The target is a bacterial SGNH hydrolase-type esterase domain-containing protein.

Target sequence: MVNAGSSGDTTAGGLRRLPAILRAHQEIDIFIVELGINDVFRGVDLEQIRENLQAIIDQTRARHPNVAVIVAGMQLPGYSSEDYVSAFGSMFASLAKKNRATSIPFFLEGVAGDPSLNQWDRVHPNAAGQRVLAENVWRVLEPILRKRFAAPNSPRPG

Starting minibinder sequence: MKIRLDSKNGVTVRFYVEDGFLVTRIYLKGEEKPIAQILISSEPIEDNIEDSPVAQAMILALKKGFSEGGNEDDIEVYELPEDEEDDQ

Predicted structure:
Amino acid sequence: MVNAGSSGDTTAGGLRRLPAILRAHQEIDIFIVELGINDVFRGVDLEQIRENLQAIIDQTRARHPNVAVIVAGMQLPGYSSEDYVSAFGSMFASLAKKNRATSIPFFLEGVAGDPSLNQWDRVHPNAAGQRVLAENVWRVLEPILRKRFAAPNSPRPG
Amino acid sequence: MKIRLDSKNGVTVRFYVEDGFLVTRIYLKGEEKPIAQILISSEPIEDNIEDSPVAQAMILALKKGFSEGGNEDDIEVYELPEDEEDDQ
């Protein structure tokens, strides 16, 4: 049995392993959670996914009150029921807003479907696509890290 | 306009995996205490959390963000064994 990421592959798994990691570190400045899609594949309903993610946020903040929580958005692959796909995709931003946390939009936004930003398989980003993804992440991380460095008050890209 | 976070002495970013989380520590070069500690809980690809899309994008973002001005060579990225980390 090798699923070394088994603690992080569902929201329930992540929640189960969370107390040990929170105790192991005296101060966590940023916590990024990207969980939920394997829950769907295992038949966990959206309300349970949301409840597990909420619990992860609550426990993290209880142990590390100054942590900045980032909820990374995910989208279901393909197609299908517009209502369900929309509810799943919007759950992450809604959760972040409810908890006054930051959200990262769907990680591949601005990259998916663009042949100039993907490899020949149209699924994996090429170097230019990876730069766009990194910029999406940095846009969220930079203001948080800048507070740690006492950086200029208006870090606005032009 | 891009905002810089580097110091004139550089930055060290260290990654390791603990209990299924990617743990990232950012140090000013020469300092013993991290200035920031980041945890990522993500769905792994195979057995490695650092292969997750978010983890990989964060690694690249930190390299670029701290290397603004062409100083990417000042960023050291390590995967640390847990016992070495305990000496900190």

All structures and outcomes below are computed by a prediction model, not measured, and real binding may differ.

## Design 1: I35L

Binder Ile35, in the fourth strand, rests against target Phe149 and is changed to leucine. The modelled interface is essentially unchanged, so the starting design remains the template, the best design so far. Leucine keeps the Phe149 contact and adds a backbone hydrogen bond to target Arg148. Either aliphatic shape seems to suit the aromatic ring.

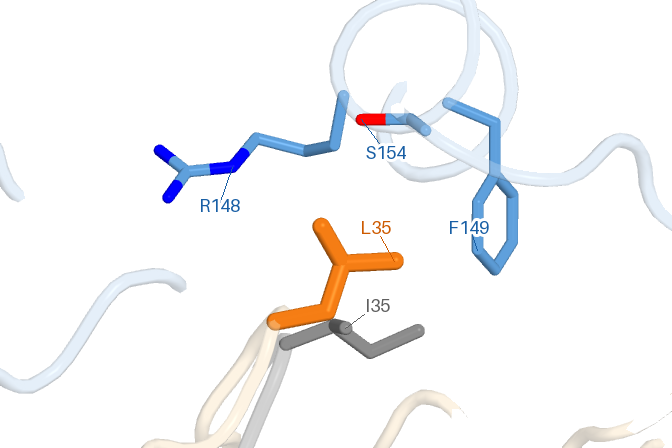
I35L near target Arg148, Phe149 and Ser154, with the old side chain in gray, the new one in orange and target residues in blue. Each close-up shows one of several predicted models, with close polar atoms joined by dashes; the text follows the consensus of the predictions, so the two can differ.

## Design 2: L60W

Leu60, in the binder's first helix, lies against target Gln130 and Ala134. With tryptophan here, the design ranks level with the template and is not retained. The indole contacts target Arg131 instead, while binder Gln56 picks up Gln130. The larger residue appears to exchange contacts without a net gain.

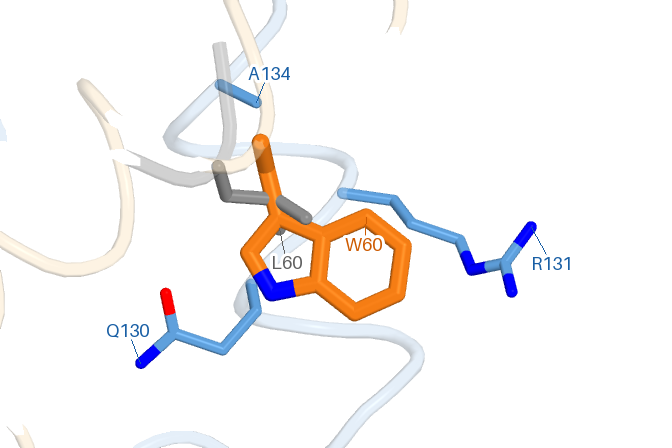
L60W with target Gln130, Arg131 and Ala134.

## Design 3: I26P

Proline replaces Ile26, a residue of the binder's third strand that touches target Leu145. The ranking hardly moves, and the template stands. Proline has no persistent target contact. Binder Arg25 loses its hydrogen bond to target His25, and binder Gln56 meets target Gln130. The Leu145 contact therefore looks dispensable.

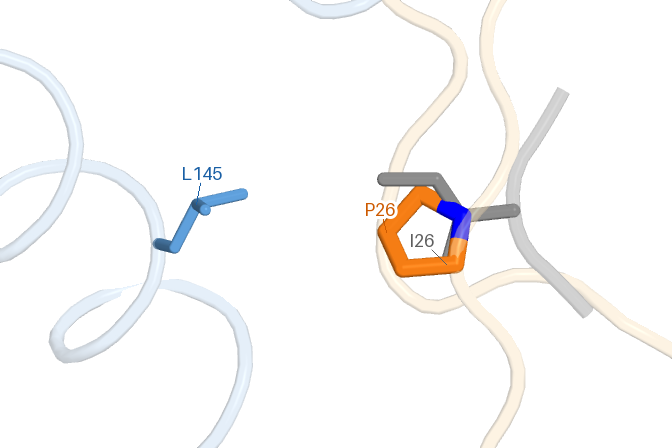
I26P beside target Leu145.

## Design 4: I38M

Binder Ile38, in the fourth strand, packs against target Ile30 and becomes methionine. By the score the two designs are comparable, and isoleucine stays. Methionine maintains the Ile30 contact, although the bond from binder Arg25 to target His25 disappears. A flexible nonpolar chain apparently serves this hydrophobic surface as well as a branched one.

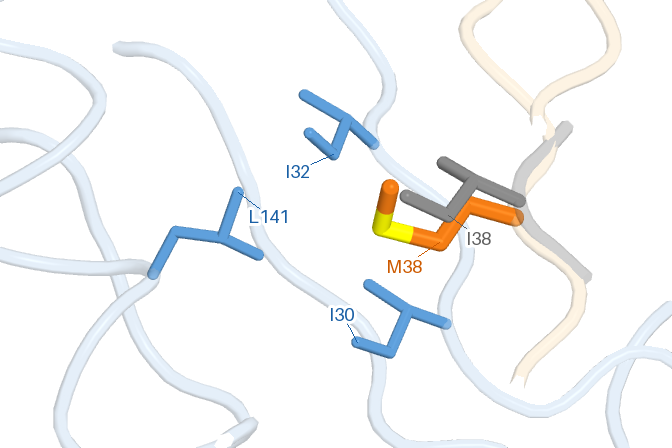
I38M with target Ile30, Ile32 and Leu141.

## Design 5: I26R

Binder Ile26, the third-strand contact with target Leu145, is changed to arginine. The modelled interface deteriorates, and the change is dropped. Arginine only grazes Leu145. Binder Lys64 gains contacts with target Glu135 and Trp138, but binder Gln37 stops packing against target His25, and binder Ser42 loses its hydrogen bond to target Glu34. Since proline gives up Leu145 without penalty, these more distant losses may be what matters.

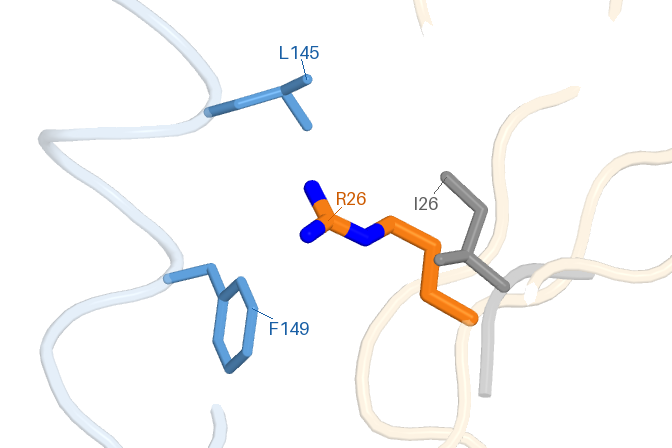
I26R with target Leu145 and Phe149.

## Design 6: D19G

Asp19 sits in a binder loop, only brushing target Arg17, Ala20 and Ile21. Substituting glycine leaves the ranking about where it was, and the template is kept. Gly19 forms a backbone hydrogen bond to Arg17, while binder Arg25 loses its bond to target His25. The aspartate side chain seems to contribute little here.

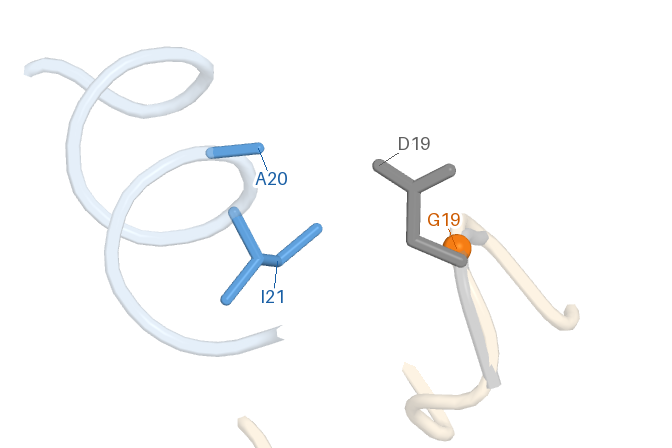
D19G near target Ala20 and Ile21.

## Design 7: S41A

Binder Ser41, at the end of the fourth strand, contacts target Phe31 and pairs its backbone with target Ile32 and Glu34. The alanine design ranks higher and becomes the template. Alanine preserves these interactions and also reaches target Val33. Binder Phe21 loses its contact with Phe31, and binder Arg25 its bond to target His25. A methyl group probably suits the nonpolar surface of Phe31 and Val33 better than a hydroxyl, which is costly to bury without a partner.

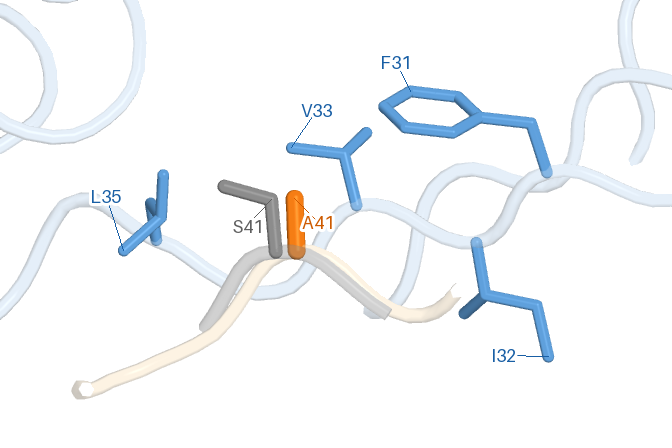
S41A with target Phe31, Ile32, Val33 and Leu35.

## Design 8: S42N

In the new template, the adjacent binder loop residue, Ser42, makes a backbone hydrogen bond to target Arg17. Asparagine at this position is inferior by the score and is discarded. It bonds to target Glu34 instead, and binder Arg25 regains target His25. The longer side chain may shift the loop away from Arg17, at a cost that the new bonds do not repay.

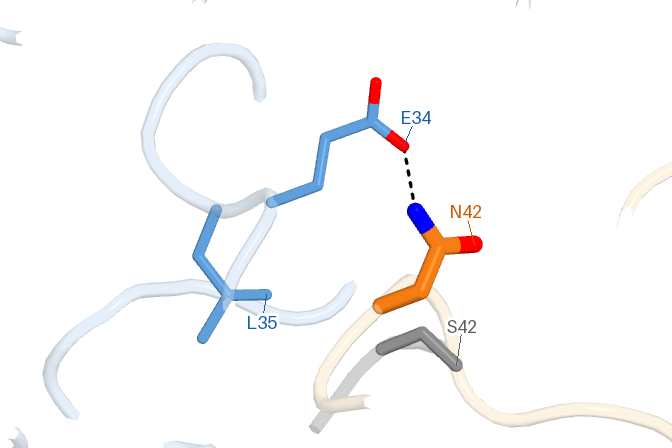
S42N with target Glu34 and Leu35.

## Design 9: P44Y

Tyrosine is introduced at binder Pro44, a loop residue lying against target Asp9. No clear difference in rank results, so proline remains. The tyrosine finds no lasting partner. Elsewhere, binder Glu43 meets target Asn38, binder Ala57 meets target Phe107, and binder Arg25 bonds to target His25. These gains may offset the lost Asp9 contact.

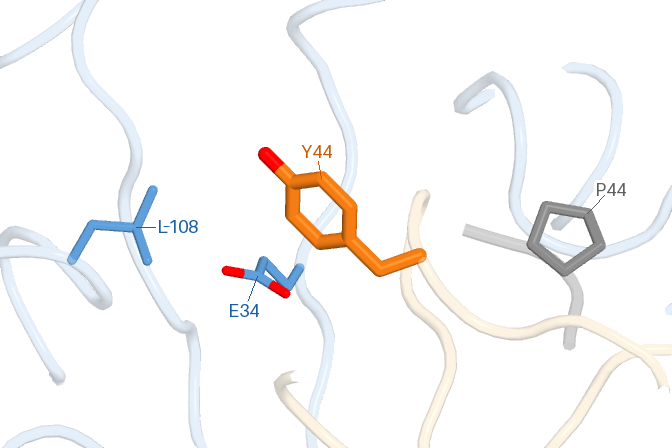
P44Y with target Glu34 and Leu108, the old binder overlaid on the new pose.

## Design 10: I26R

Arginine again replaces binder Ile26, which still touches target Leu145, now in the template carrying S41A. This time the modelled interface holds level, and the change is not adopted. Arg26 makes no stable target contact, and binder Ala36 takes over from binder Phe66 against target Phe149. The losses at binder Gln37 and Ser42 in Design 5 do not recur, suggesting that the effect of arginine depends on the surrounding pose.

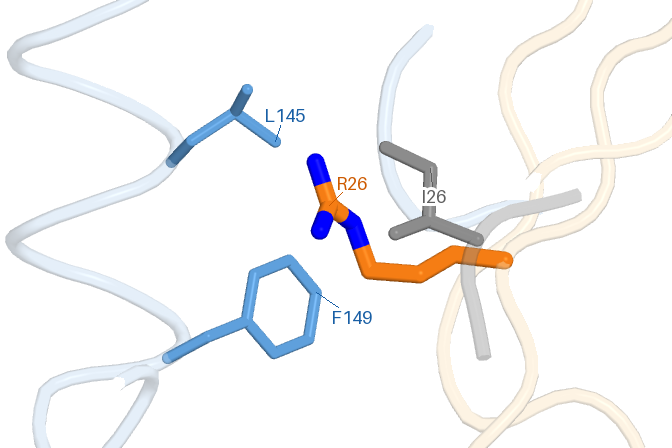
I26R in the S41A background, with target Leu145 and Phe149.

## Design 11: L60A

Binder Leu60, here touching target Gln130, Arg131 and Ala134, is shortened to alanine. The design ranks alongside the template, which is retained. Only the Ala134 contact survives. With tryptophan also tolerated, side-chain size seems to matter little at this helix position.

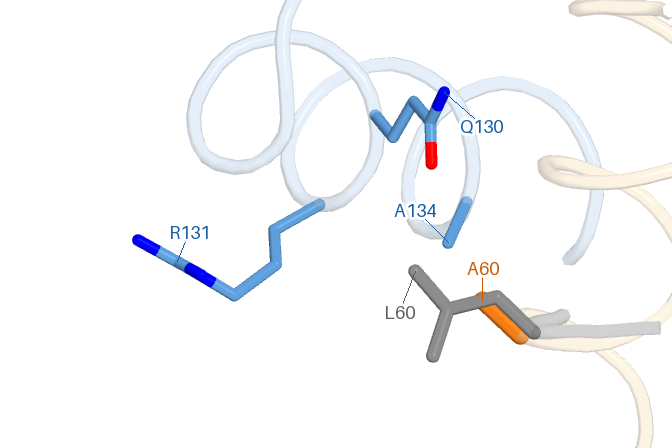
L60A with target Gln130, Arg131 and Ala134.

## Design 12: L28A

Leu28, in the binder's third strand, lies against target Phe149 and Pro152. Changing it to alanine has no appreciable effect on the score, and leucine is kept. Alanine holds neither contact, while binder Arg25 recovers its bond to target His25. This packing near the target's C-terminus is probably peripheral.

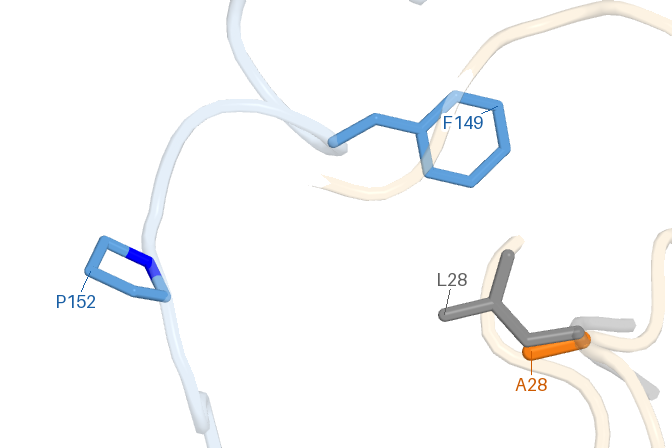
L28A with target Phe149 and Pro152.

## Design 13: L39Y

Binder Leu39, in the fourth strand, nestles among target Ile21, Ile28 and Phe31, and its backbone pairs with target Ile30 and Ile32. With tyrosine, the design ranks lower and is set aside.

Tyrosine keeps the same partners, but its neighbours rearrange. Binder Glu18 loses target Ile21 and His25, and binder Val23 loses His25, while binder Asp19 gains Ile21 and binder Phe21 gains Phe31. The larger ring, with its polar tip, probably crowds this hydrophobic site and displaces the adjoining strands from the target helix.

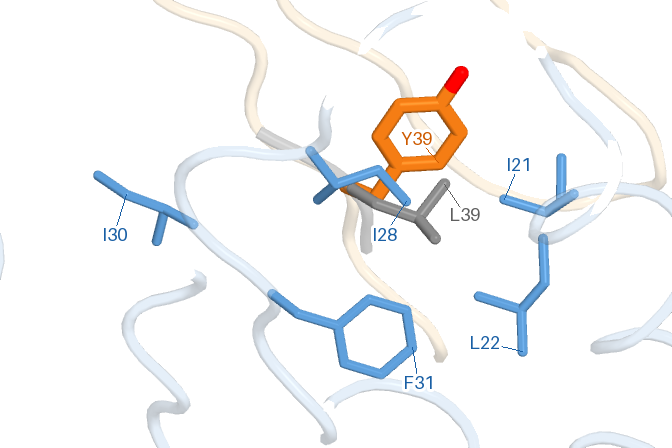
L39Y among target Ile21, Leu22, Ile28, Ile30 and Phe31.

## Design 14: A36N

Binder Ala36, early in the fourth strand, makes only glancing contact with target Asp29 and Leu145, and is changed to asparagine. The modelled interface improves, and this design, carrying S41A and A36N, becomes the template. Asparagine packs against Asp29, and the bond from binder Arg25 to target His25 returns. That bond comes and goes without tracking the outcome, so the likelier explanation is that a longer, neutral polar side chain fits well beside the aspartate.

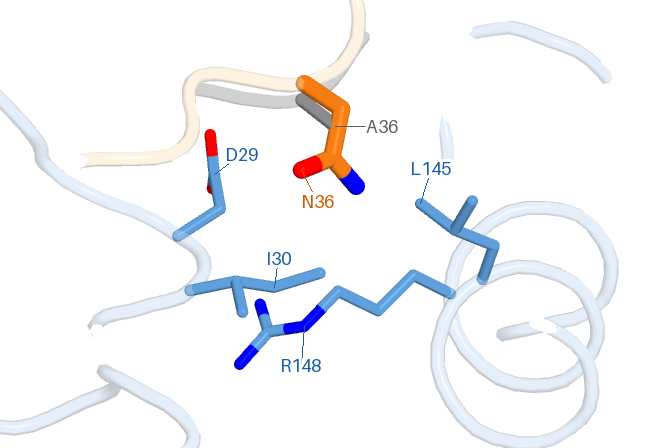
A36N with target Asp29, Ile30, Leu145 and Arg148.

## Design 15: D19V

Valine replaces binder Asp19, whose backbone now hydrogen-bonds to target Arg17. The result is inferior by the score, and aspartate stays. Valine keeps the bond and packs against Arg17, but binder Ser42 and Pro44 both lose hold of that arginine. Glycine was tolerated in an earlier template, so branched bulk that disturbs Arg17 is a likelier cause than the loss of charge.

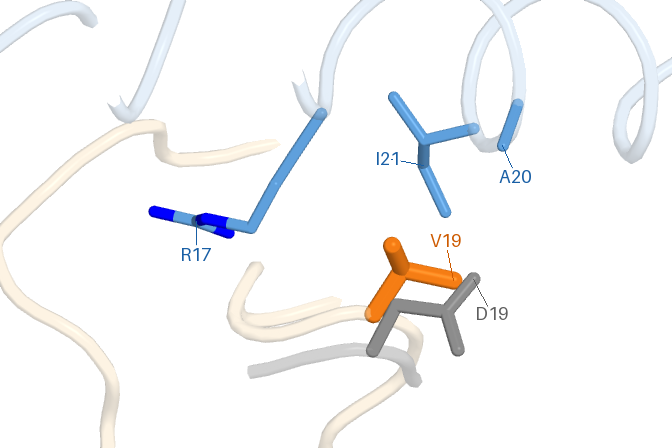
D19V with target Arg17, Ala20 and Ile21.

## Design 16: E18K

Glu18, in the binder's second strand, hydrogen-bonds to target His25. Reversing its charge with lysine causes the modelled interface to deteriorate, and the template is unchanged. Lysine lies against target Ile21 without the His25 bond, and binder Pro44 loses target Arg17. A carboxylate can accept a hydrogen bond from histidine whereas a charged lysine cannot, and added positive charge may also be unfavorable beside this arginine-rich helix.

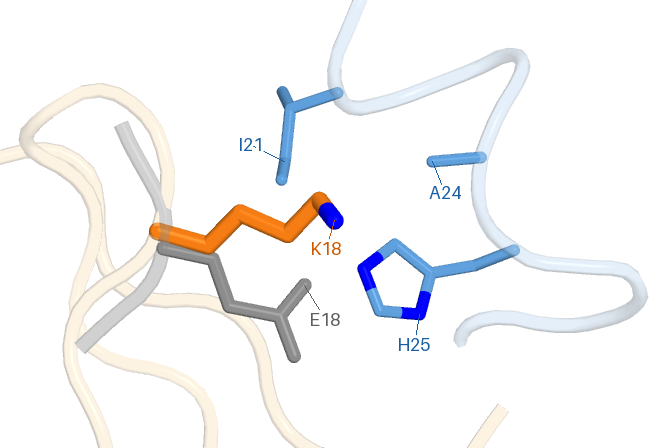
E18K with target Ile21, Ala24 and His25.

## Design 17: L62F

Leu62, in the binder's first helix, contacts target Trp138 and is enlarged to phenylalanine. The design ranks below the template and is not carried forward. The ring retains Trp138 and reaches target Leu141 and Leu145, yet binder Ser42 and Pro44 lose their contacts with target Arg17. The extra bulk may tilt the binder, gaining local packing at the expense of the opposite side of the interface.

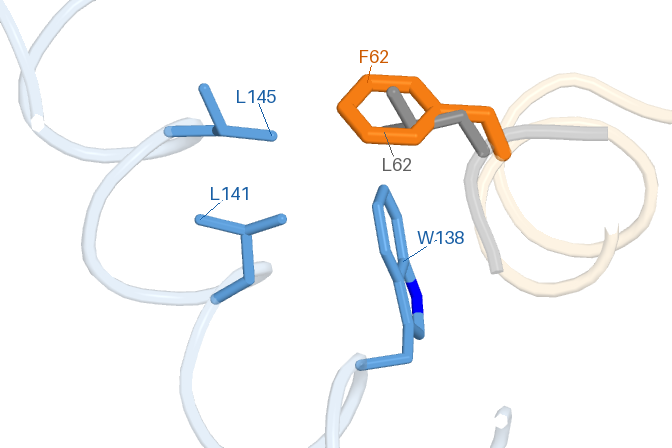
L62F with target Trp138, Leu141 and Leu145.

## Final design

The best design overall is Design 14, which combines S41A and A36N. It ranks far higher than the starting design, and its interface is predicted with confidence.

Final sequence: MKIRLDSKNGVTVRFYVEDGFLVTRIYLKGEEKPINQILIASEPIEDNIEDSPVAQAMILALKKGFSEGGNEDDIEVYELPEDEEDDQ

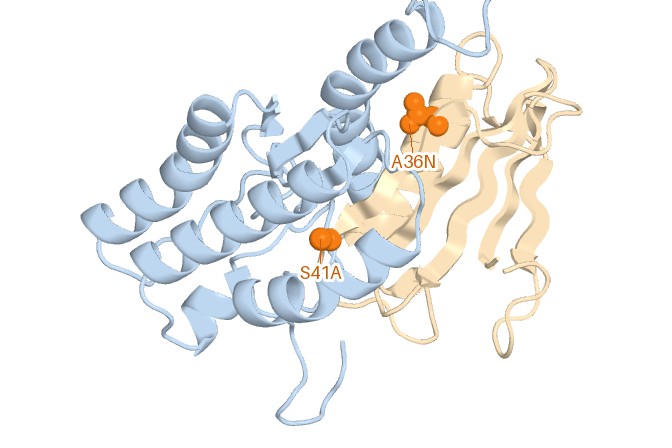
The final complex, with the target in pale blue, the binder in pale orange and side chains that differ from the start as orange spheres.

## What the predictions favor

The predictions favor a binder strand, residues 36 to 41, that pairs its backbone with the target from Asp29 to Glu34. Both retained changes lie here: polar asparagine at 36, beside target Asp29, and small, nonpolar alanine at 41, against target Phe31. Between them, binder Gln37 bonds to target His25 and the Glu27 backbone, while binder Ile38, Leu39 and Ile40 cover target Ile30, Phe31 and Ile32. Position 38 accepts methionine, but 39 prefers leucine to tyrosine.

On one flank, the modelled interface benefits from an acceptor for target His25, binder Glu18, and from short side chains at binder 19 and 42, whose backbones bond to target Arg17. Binder Phe21 and Val23, neither of them varied, pack against the same target helix. On the other flank, the binder helix presents the likewise untested Ala57, Met58 and Ala61 to target Phe107, Leu133, Ala134, Trp138 and Leu141, with leucine preferred to phenylalanine at binder 62.

Binder positions 28, 35, 44 and 60 tolerate the substitutions tried, as does 26, apart from arginine in the starting background. The changes to avoid are lysine at 18 and added bulk at 19, 39, 42 or 62. New local contacts do not appear to compensate when the binder loses its predicted hold on target Arg17 or His25.